# Tuning a minibinder against a DUF7768 domain-containing protein

The surface that this binder covered on its target, a DUF7768 domain-containing protein, was helical, with a nonpolar patch bordered by polar and acidic side chains. The binder was an 80-residue miniprotein that faced it with helices 1 and 4. All structures and binding outcomes described here were computed, and none was measured.

Target sequence: MKKKIFICSPYRGRVEENKKNAVSYARITAMSGDVPIVPHLYFPSFLDDNIPNERMTGIAMGLELMDICDEVYVFGFDITEGMKFELDHAKETRKPVRLYDTDFNPVNVRTIPVDERADARYKGIIRNLKVLK

Starting binder: MSPALRSLKTLIKVKQIYFKDHNRDSPEMEKYFDEVEELYENGKKEEAIKIADEAIEYFKKKGDKDLVAHFENLRLMIKR

Computed backbone of the complex, before any changes:
């Protein structure tokens, strides 16, 4: 059975760029033989992220979708507010995590302490996750 | 835990964290969220709806349209 992969990447900020990147991550995941779950490409079609109740509803639904996923893929080093909710949930549920840069290159856990791209926020969040090799 | 209860607890948790992170939490908000969750968890749906209605009226008087919408959301989930 194909793995279900939760795509954890930015939405807020540069929304159009972030959506384009999320599509790329989903496409590569799908063509690699896995099933991408991408709430931030799906939920905005019927929920308004600028309405707090709808944003929080979307975040909560995303966490429920993560529960049925086999792994979480984290993209980039800028952990947004929405990603923080997702990664805290992955920590609490001990969900396996893989780390990538924005080009879908693996991030080596051993080099994170000296990686110029990884700030204190990224390091603090990542160190508590179940990161797969 | 039932799927409905799990969904309500997850949503309330997200809401409380979000308001706290944005410095918009209050003792009254936290009390109302906690009471709704506890009553629903104990099978007291009608009482949970009454508390949600109290919260709606309280926040209407304070002019907080966001929190009104949040408790209307919970009321809808509980009623179903």
């Amino acid at each position: 059975m194909k793995k279900k992969i939760f795509i954890c990447s930015p939405y807020r900020g540069r929304v159009e760029e972030n959506k384009k990147n999320a599509v790329s991550y989903a496409r590569i995941t799908a063509m690699s033989g896995d099933v991408p779950i991408v709430p931030h490409l799906y939920f905005p079609s019927f929920l308004d992220d600028n309405i707090p109740n709808e944003r929080m509803t979307g975040i909560a639904m995303g966490l429920e979708l993560m529960d049925i996923c086999d792994e979480v893929y984290v993209f980039g080093f800028d952990i947004t507010e929405g990603m923080k909710f997702e990664l805290d949930h992955a920590k609490e549920t001990r969900k396996p995590v893989r780390l990538y840069d924005t080009d879908f290159n693996p991030v080596n856990v051993r080099t994170i302490p000296v990686d110029e791209r990884a700030d204190a926020r990224y390091k603090g969040i990542i160190r508590n996750l179940k990161v797969l090799k | 835990m039932s799927p409905a209860l799990r969904s309500l607890k997850t949503l309330i948790k997200v809401k409380q964290i979000y308001f706290k992170d944005h410095n918009r939490d209050s003792p009254e908000m936290e009390k109302y969220f906690d009471e709704v969750e506890e009553l629903y968890e104990n099978g007291k749906k009608e009482e949970a709806i009454k508390i949600a209605d109290e919260a709606i009226e309280y926040f209407k008087k304070k002019g907080d349209k966001d929190l009104v919408a949040h408790f209307e959301n919970l009321r809808l989930m509980i009623k179903r």

The target's nonpolar patch comprised Pro52, Met56, Ile59, Ala60, Leu63 and Phe85. Binder helix 1 lay along it, with Ser7, Lys13 and His22 reaching the target's Glu64, Glu92 and Glu81, respectively. Helix 4 met the target around Pro52, Asn53, Met56 and Thr57.

Each mutant was made from the best design up to that point, called the template, and compared with it. All mutations were in the binder.

## Mutant 1

Consider Phe19→Asn, Asp66→Phe and His70→Tyr. Relative to the template, predicted affinity was sharply lowered.

No reliable bound arrangement emerged. In the template, Phe19 had rested on the target's Met56, Asp66 on its Pro52, and His70 on its Asn53 and Met56. Removing a nonpolar ring from helix 1 while enlarging side chains on helix 4 may have spoiled the fit, but the effects could not be separated.

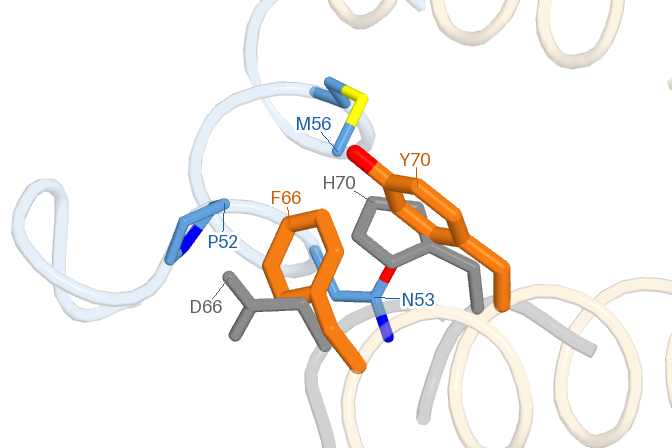
His70→Tyr and Asp66→Phe near the target's Pro52, Asn53 and Met56, with old side chains gray, new ones orange and target residues blue. Each close-up shows one of several predicted models, with close polar atoms joined by dashes; only those that persist from model to model count as bonds in the text.

## Mutant 2

One would expect the mutant with Ile17→Leu and Ala69→Thr to bind about as tightly as the template.

On helix 1, leucine met the target's Phe85 as its isomer had. On helix 4, Thr69 pressed against the target's Asn53, which alanine had only grazed, and the binder's Asn73 switched its hydrogen bond from the target's Thr57 to Asn53. These looked like even trades, and the starting design remained the template.

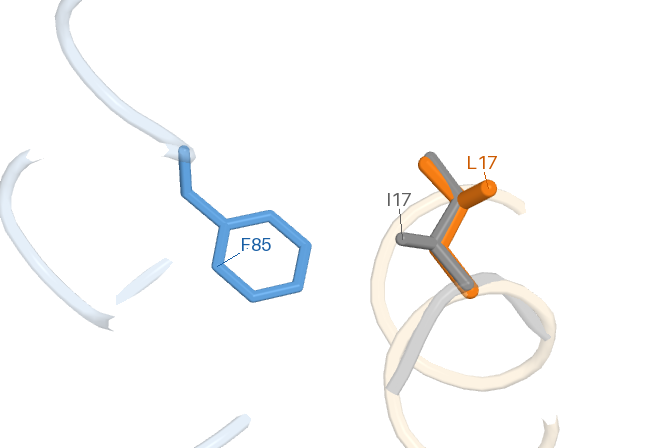
Ile17→Leu beside the target's Phe85.

## Mutant 3

The mutant carrying Leu11→Ala and His70→Phe was predicted to bind less avidly than the template.

Alanine on helix 1 hardly reached the target's Ala60, which leucine had covered. Phe70 kept histidine's contacts and added the target's Pro52, while the binder's Tyr18 and Ala69 also gained contacts. However, the binder's Val14 came away from the target's Met56, Ile59 and Ala60. Gains at the edge apparently could not repay looser packing in the middle.

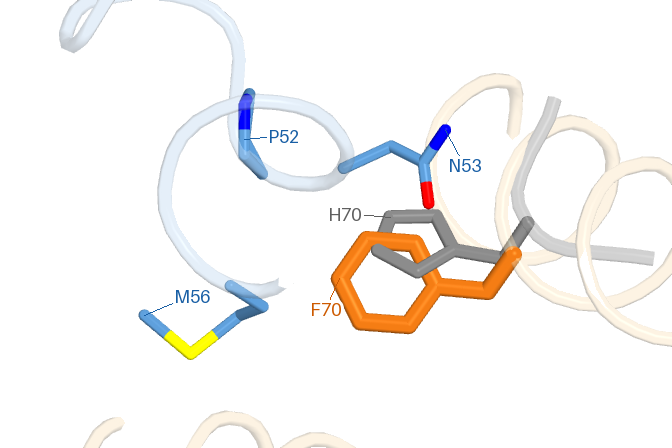
His70→Phe with the target's Pro52, Asn53 and Met56.

## Mutant 4

The predicted outcome of Tyr18→Trp with Ile78→Ala was a gain in binding.

Tyr18, on helix 1, had touched the target's Arg55, Met56, Glu81 and Phe85. Tryptophan kept Met56 and Phe85 and exchanged the charged partners for Pro52, although the binder's Phe19 loosened from Met56. Its broad ring plausibly suited these nonpolar surroundings. Position 78, on helix 4, had no lasting target contact before or after, though an indirect effect remained possible. This mutant became the template.

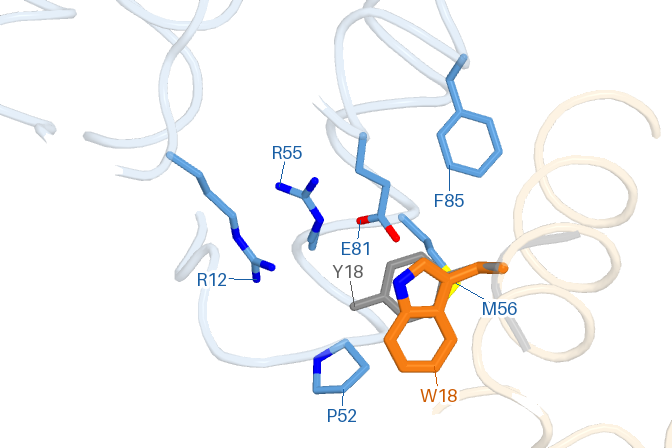
Tyr18→Trp among the target's Pro52, Arg55, Met56, Glu81 and Phe85.

## Mutant 5

Consider Lys15→Arg and His70→Arg. Modelled affinity fell far below the template's.

The complex could not be placed with confidence. Lys15, on helix 1, had hydrogen-bonded to the target's Asn53 and lain against its Met56, and His70 had touched the same residues from helix 4. Long, positively charged arginines converging on that spot may have crowded or repelled each other.

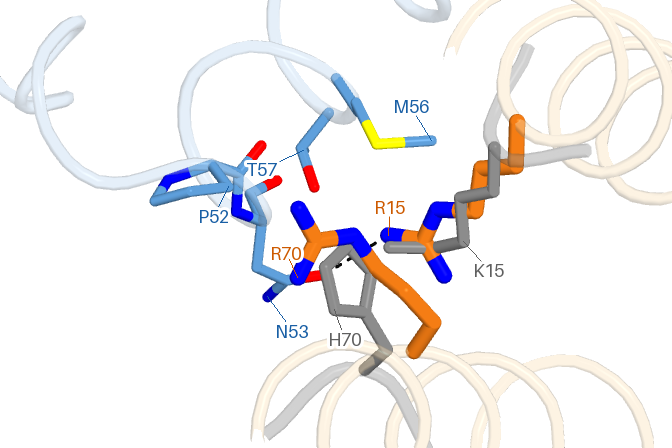
Lys15→Arg and His70→Arg near the target's Asn53 and Met56.

## Mutant 6

With Leu11→Lys, Trp18→Tyr and Phe19→Asn, one would expect much weaker binding than the template's.

No dependable docking was found. Tyrosine had been accommodated at position 18 in the starting design, so suspicion fell more on the other helix 1 changes. Lysine brought a charge to where leucine had covered the target's Ala60, and asparagine, as in mutant 1, removed a nonpolar ring near its Met56.

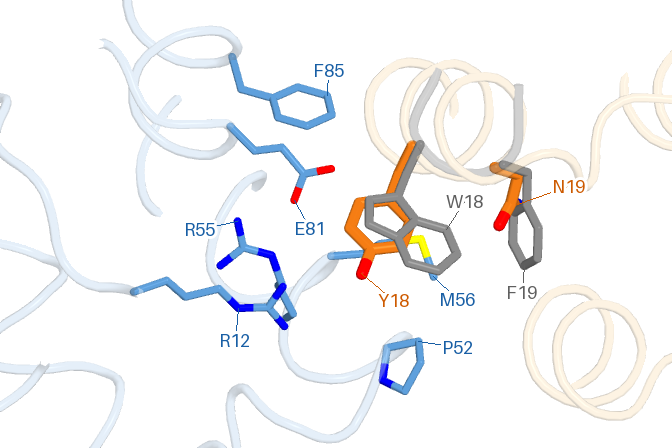
Trp18→Tyr and Phe19→Asn near the target's Pro52, Met56 and Phe85.

## Mutant 7

The mutant combining Leu11→Ile, His70→Gln and Asn73→Gln was likely, by the prediction, to bind more avidly than the template.

Isoleucine preserved the contact with the target's Ala60. Gln70 stayed against the target's Asn53 but left Met56, and the binder's Phe19 settled back onto that methionine. Gln73 kept the hydrogen bond to the target's Thr57 while giving up packing against Asn53. Removing the histidine ring may have let helix 1 seat better, though no single mutation could be credited. All were carried into the new template.

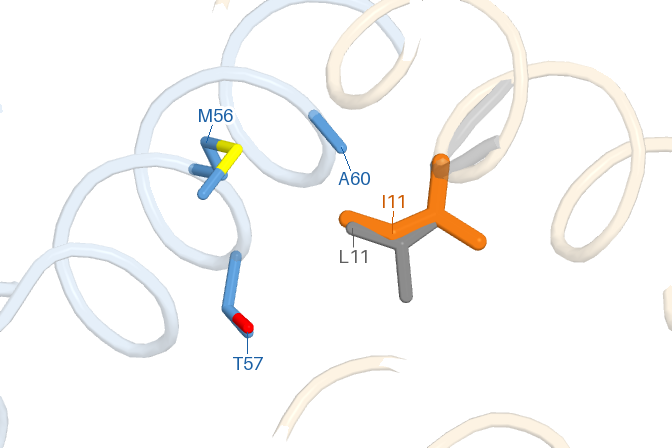
Leu11→Ile beside the target's Met56, Thr57 and Ala60.

## Mutant 8

The computed outcome of Thr10→Glu, Lys15→Phe and Asp66→Pro was a large loss of binding.

With no credible complex to inspect, only the old contacts offered clues. Glutamate put a charge where Thr10 had met the target's Ala60 and Leu63, close to its acidic Glu64. Phenylalanine could not reproduce Lys15's hydrogen bond to the target's Asn53. Proline, lacking a backbone amide hydrogen, might have disturbed helix 4 opposite the target's Pro52.

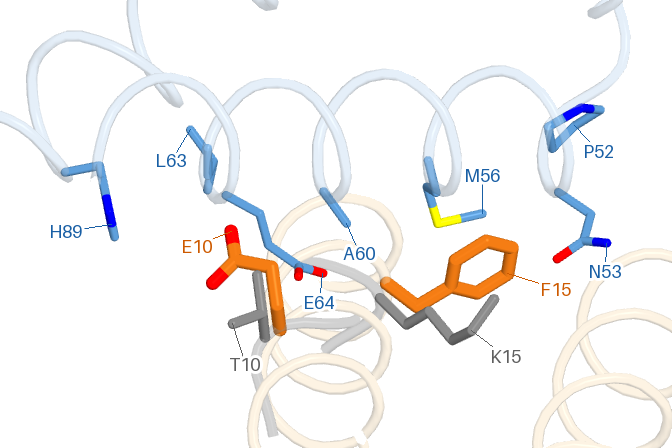
Lys15→Phe and Thr10→Glu, overlaid on the template's pose, near the target's Asn53, Met56, Ala60, Leu63 and Glu64.

## Mutant 9

Consider Ile11→Leu and Gln70→Gly. Compared with the template, predicted affinity was raised.

Leucine returned to the target's Ala60, which isoleucine had also covered. Glycine only skimmed the target's Asn53, where Gln70 had rested, and the binder's Gln73 now hydrogen-bonded to Asn53 as well as Thr57. Although glycine usually costs a helix some stability, vacating this space may have let a neighbor bond better. Both mutations passed into the next template.

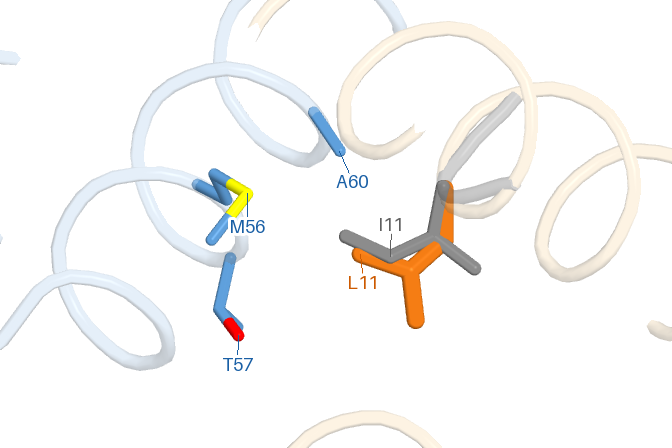
Ile11→Leu beside the target's Met56, Thr57 and Ala60.

## Mutant 10

One would expect Val14→Ala with Ala69→Val to make binding far weaker than the template's.

Val14, on helix 1, had nestled among the target's Met56, Ile59, Ala60 and Phe85. Alanine merely brushed Met56 and Phe85, and the binder's Trp18 lost Phe85 too. Val69 still met the target's Asn53, which gained a backbone hydrogen bond with the binder's Asp66 but lost its bond to Gln73. An underfilled nonpolar center seemed the likeliest cause, echoing mutant 3.

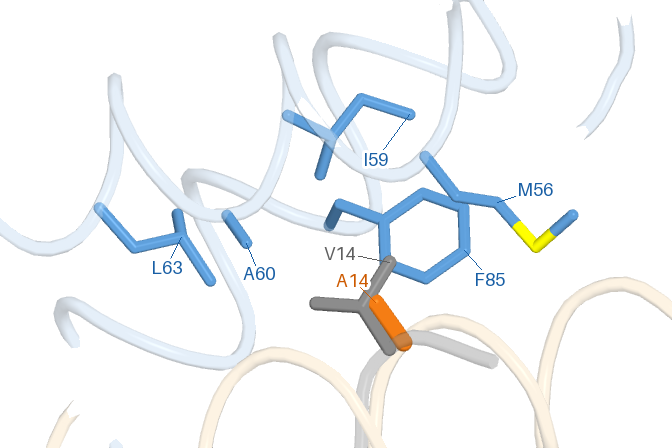
Val14→Ala among the target's Met56, Ile59, Ala60, Leu63 and Phe85.

## Mutant 11

The mutant with Asp66→Glu and Gln73→Ser was expected to bind less avidly than the template.

Glu66 rested against the target's Pro52 just as aspartate had. Further along helix 4, serine kept the hydrogen bond to the target's Asn53 but lost the one to Thr57. It was probably too short to bridge them as glutamine's amide did.

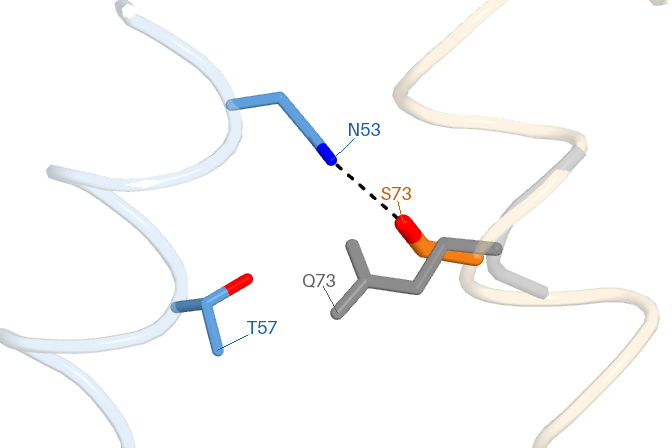
Gln73→Ser with the target's Asn53 and Thr57.

## Mutant 12

The modelled outcome of Leu11→Val with Gly70→His was a loss of binding.

Valine maintained contact with the target's Ala60. Histidine did far more than glycine, hydrogen-bonding to the target's Asn53 and lying against both Asn53 and Met56. Yet the binder's Ala69 lost its packing against Asn53, and Gln73 its hydrogen bond to it. A larger residue 70 may have displaced useful neighbors, although the shorter valine could also have contributed.

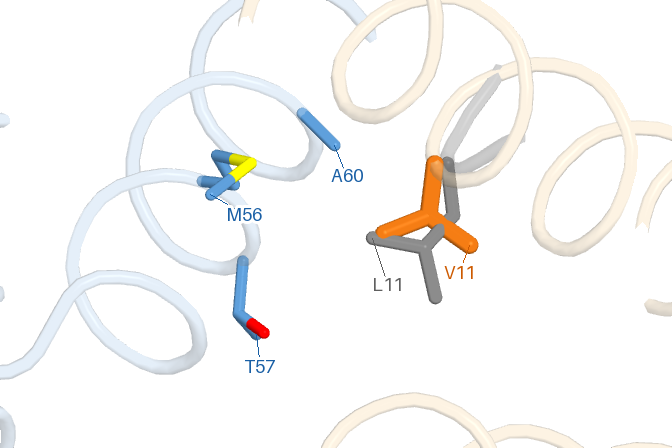
Leu11→Val beside the target's Met56, Thr57 and Ala60.

## Mutant 13

Consider Leu11→Lys and His22→Arg. Predicted affinity dropped steeply relative to the template.

The binder found no convincing position on the target. Arginine might in principle have paired with the target's Glu81, which had hydrogen-bonded to His22. Lysine, as in mutant 6, replaced the nonpolar cover over the target's Ala60. The repeat suggested that charge was poorly tolerated there, though lysine was never tested alone.

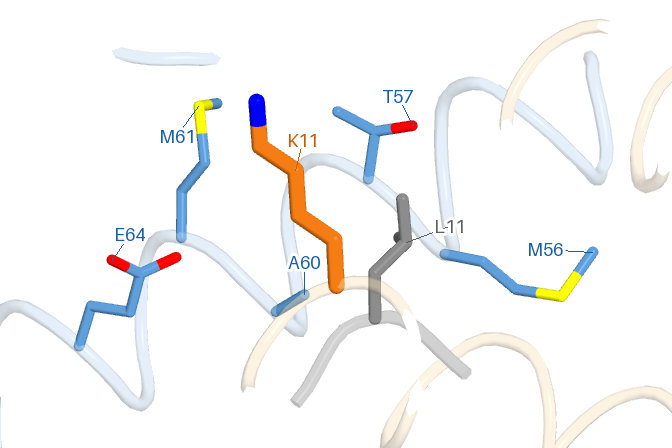
Leu11→Lys, overlaid on the template's pose, near the target's Thr57, Ala60 and Glu64.

## Mutant 14

Given Lys13→Tyr and Lys15→Arg, one would expect weaker binding than the template's.

Tyrosine gave up Lys13's salt bridge to the target's Glu92 for glancing contacts with its Leu63 and Asp88. Arg15 kept lysine's contacts with the target's Asn53 and Met56, adding hydrogen bonds to Thr57 and the Asn53 backbone, and the binder's Leu11 also reached Thr57. The broken salt bridge therefore seemed the likelier cost. Unlike in mutant 5, Arg15 was accommodated, here with glycine at position 70.

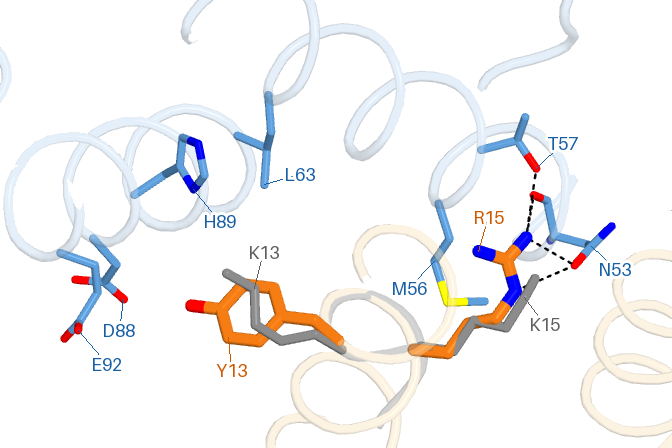
Lys15→Arg and Lys13→Tyr with the target's Asn53, Met56, Thr57, Leu63, Asp88 and Glu92.

## Mutant 15

The mutant bearing Arg6→Phe and Thr10→Trp was predicted to bind far less avidly than the template.

Arg6, on helix 1, had lightly touched the target's Asp67, whereas phenylalanine found no stable partner. Trp10 left threonine's place on the target's Ala60 and Leu63 to lie against Glu64 and His89 and hydrogen-bond to Asp67. The ring was perhaps too large for that place, and losing a positive charge near an acidic border may have added to the cost.

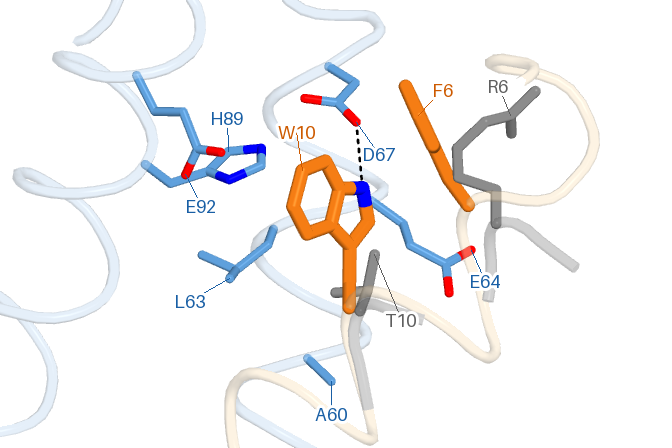
Thr10→Trp and Arg6→Phe near the target's Ala60, Leu63, Glu64, Asp67 and His89.

## Mutant 16

The predicted outcome of Val14→Asp with Ala69→Lys was a severe loss of binding.

No trustworthy complex was obtained. In valine's place, aspartate would have buried a charge among the target's Met56, Ile59, Ala60 and Phe85, which is usually very costly. Lysine might also have crowded the target's Asn53, where Ala69 had fitted.

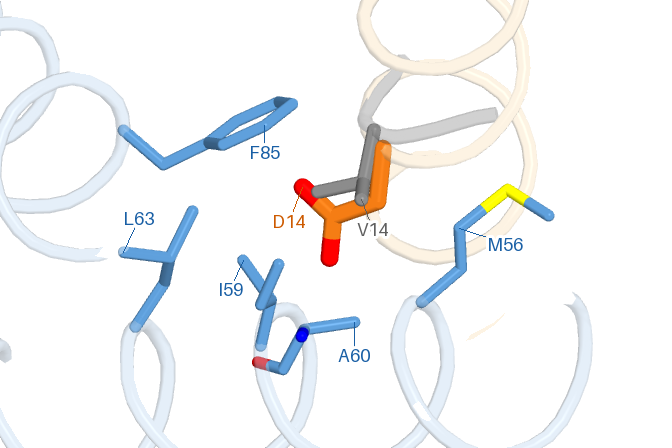
Val14→Asp, overlaid on the template's pose, among the target's Met56, Ile59, Ala60 and Phe85.

## Mutant 17

Consider Trp18→Arg and Gln73→Ser. Against the template, computed affinity was greatly lowered.

The binding arrangement was left uncertain. Ser73 had been compatible with a defined complex in mutant 11, which pointed toward arginine as the larger problem. It replaced the ring covering the target's Pro52, Met56 and Phe85 with a positive charge near the target's own Arg55.

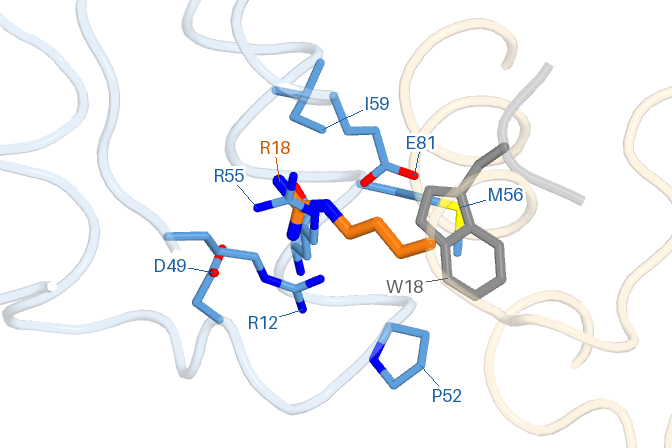
Trp18→Arg, overlaid on the template's pose, near the target's Pro52, Arg55, Met56 and Glu81.

## What this target wants from a binder

Mutant 9 was the best design overall, with a confidently modelled interface and predicted binding far better than the starting design's. It differed from the start by Tyr18→Trp, His70→Gly, Asn73→Gln and Ile78→Ala.

Final binder: MSPALRSLKTLIKVKQIWFKDHNRDSPEMEKYFDEVEELYENGKKEEAIKIADEAIEYFKKKGDKDLVAGFEQLRLMAKR

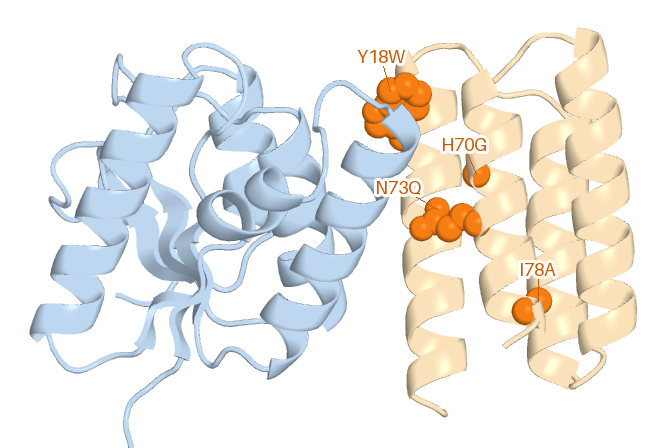
The final complex, with the target pale blue, the binder pale orange and side chains that differ from the start as orange spheres.

Because mutations always came in combination, the preferences of individual positions remained inferences. On helix 1, the predictions favored a close nonpolar fit: valine at 14 amid the target's Met56, Ile59, Ala60 and Phe85, tryptophan at 18 over its Pro52, Met56 and Phe85, and leucine or isoleucine at 11 over its Ala60. Compact Thr10, aliphatic Ile17 or Leu17, and aromatic Phe19 completed the patch.

Around it, the favored designs retained polar links from the binder's Ser7, Lys13, Lys15 and His22 to the target's Glu64, Glu92, Asn53 and Glu81, respectively. On helix 4, the predictions favored small residues at 69 and 70, with a glutamine at 73 long enough to bridge the target's Asn53 and Thr57.

They argued against charge at binder positions 10, 11, 14 and 18, shrinking 11 or 14 to alanine, bulk at 10 or 70, asparagine at 19, and giving up the Lys13 salt bridge. Above all, they favored keeping the nonpolar center filled over adding contacts at its rim.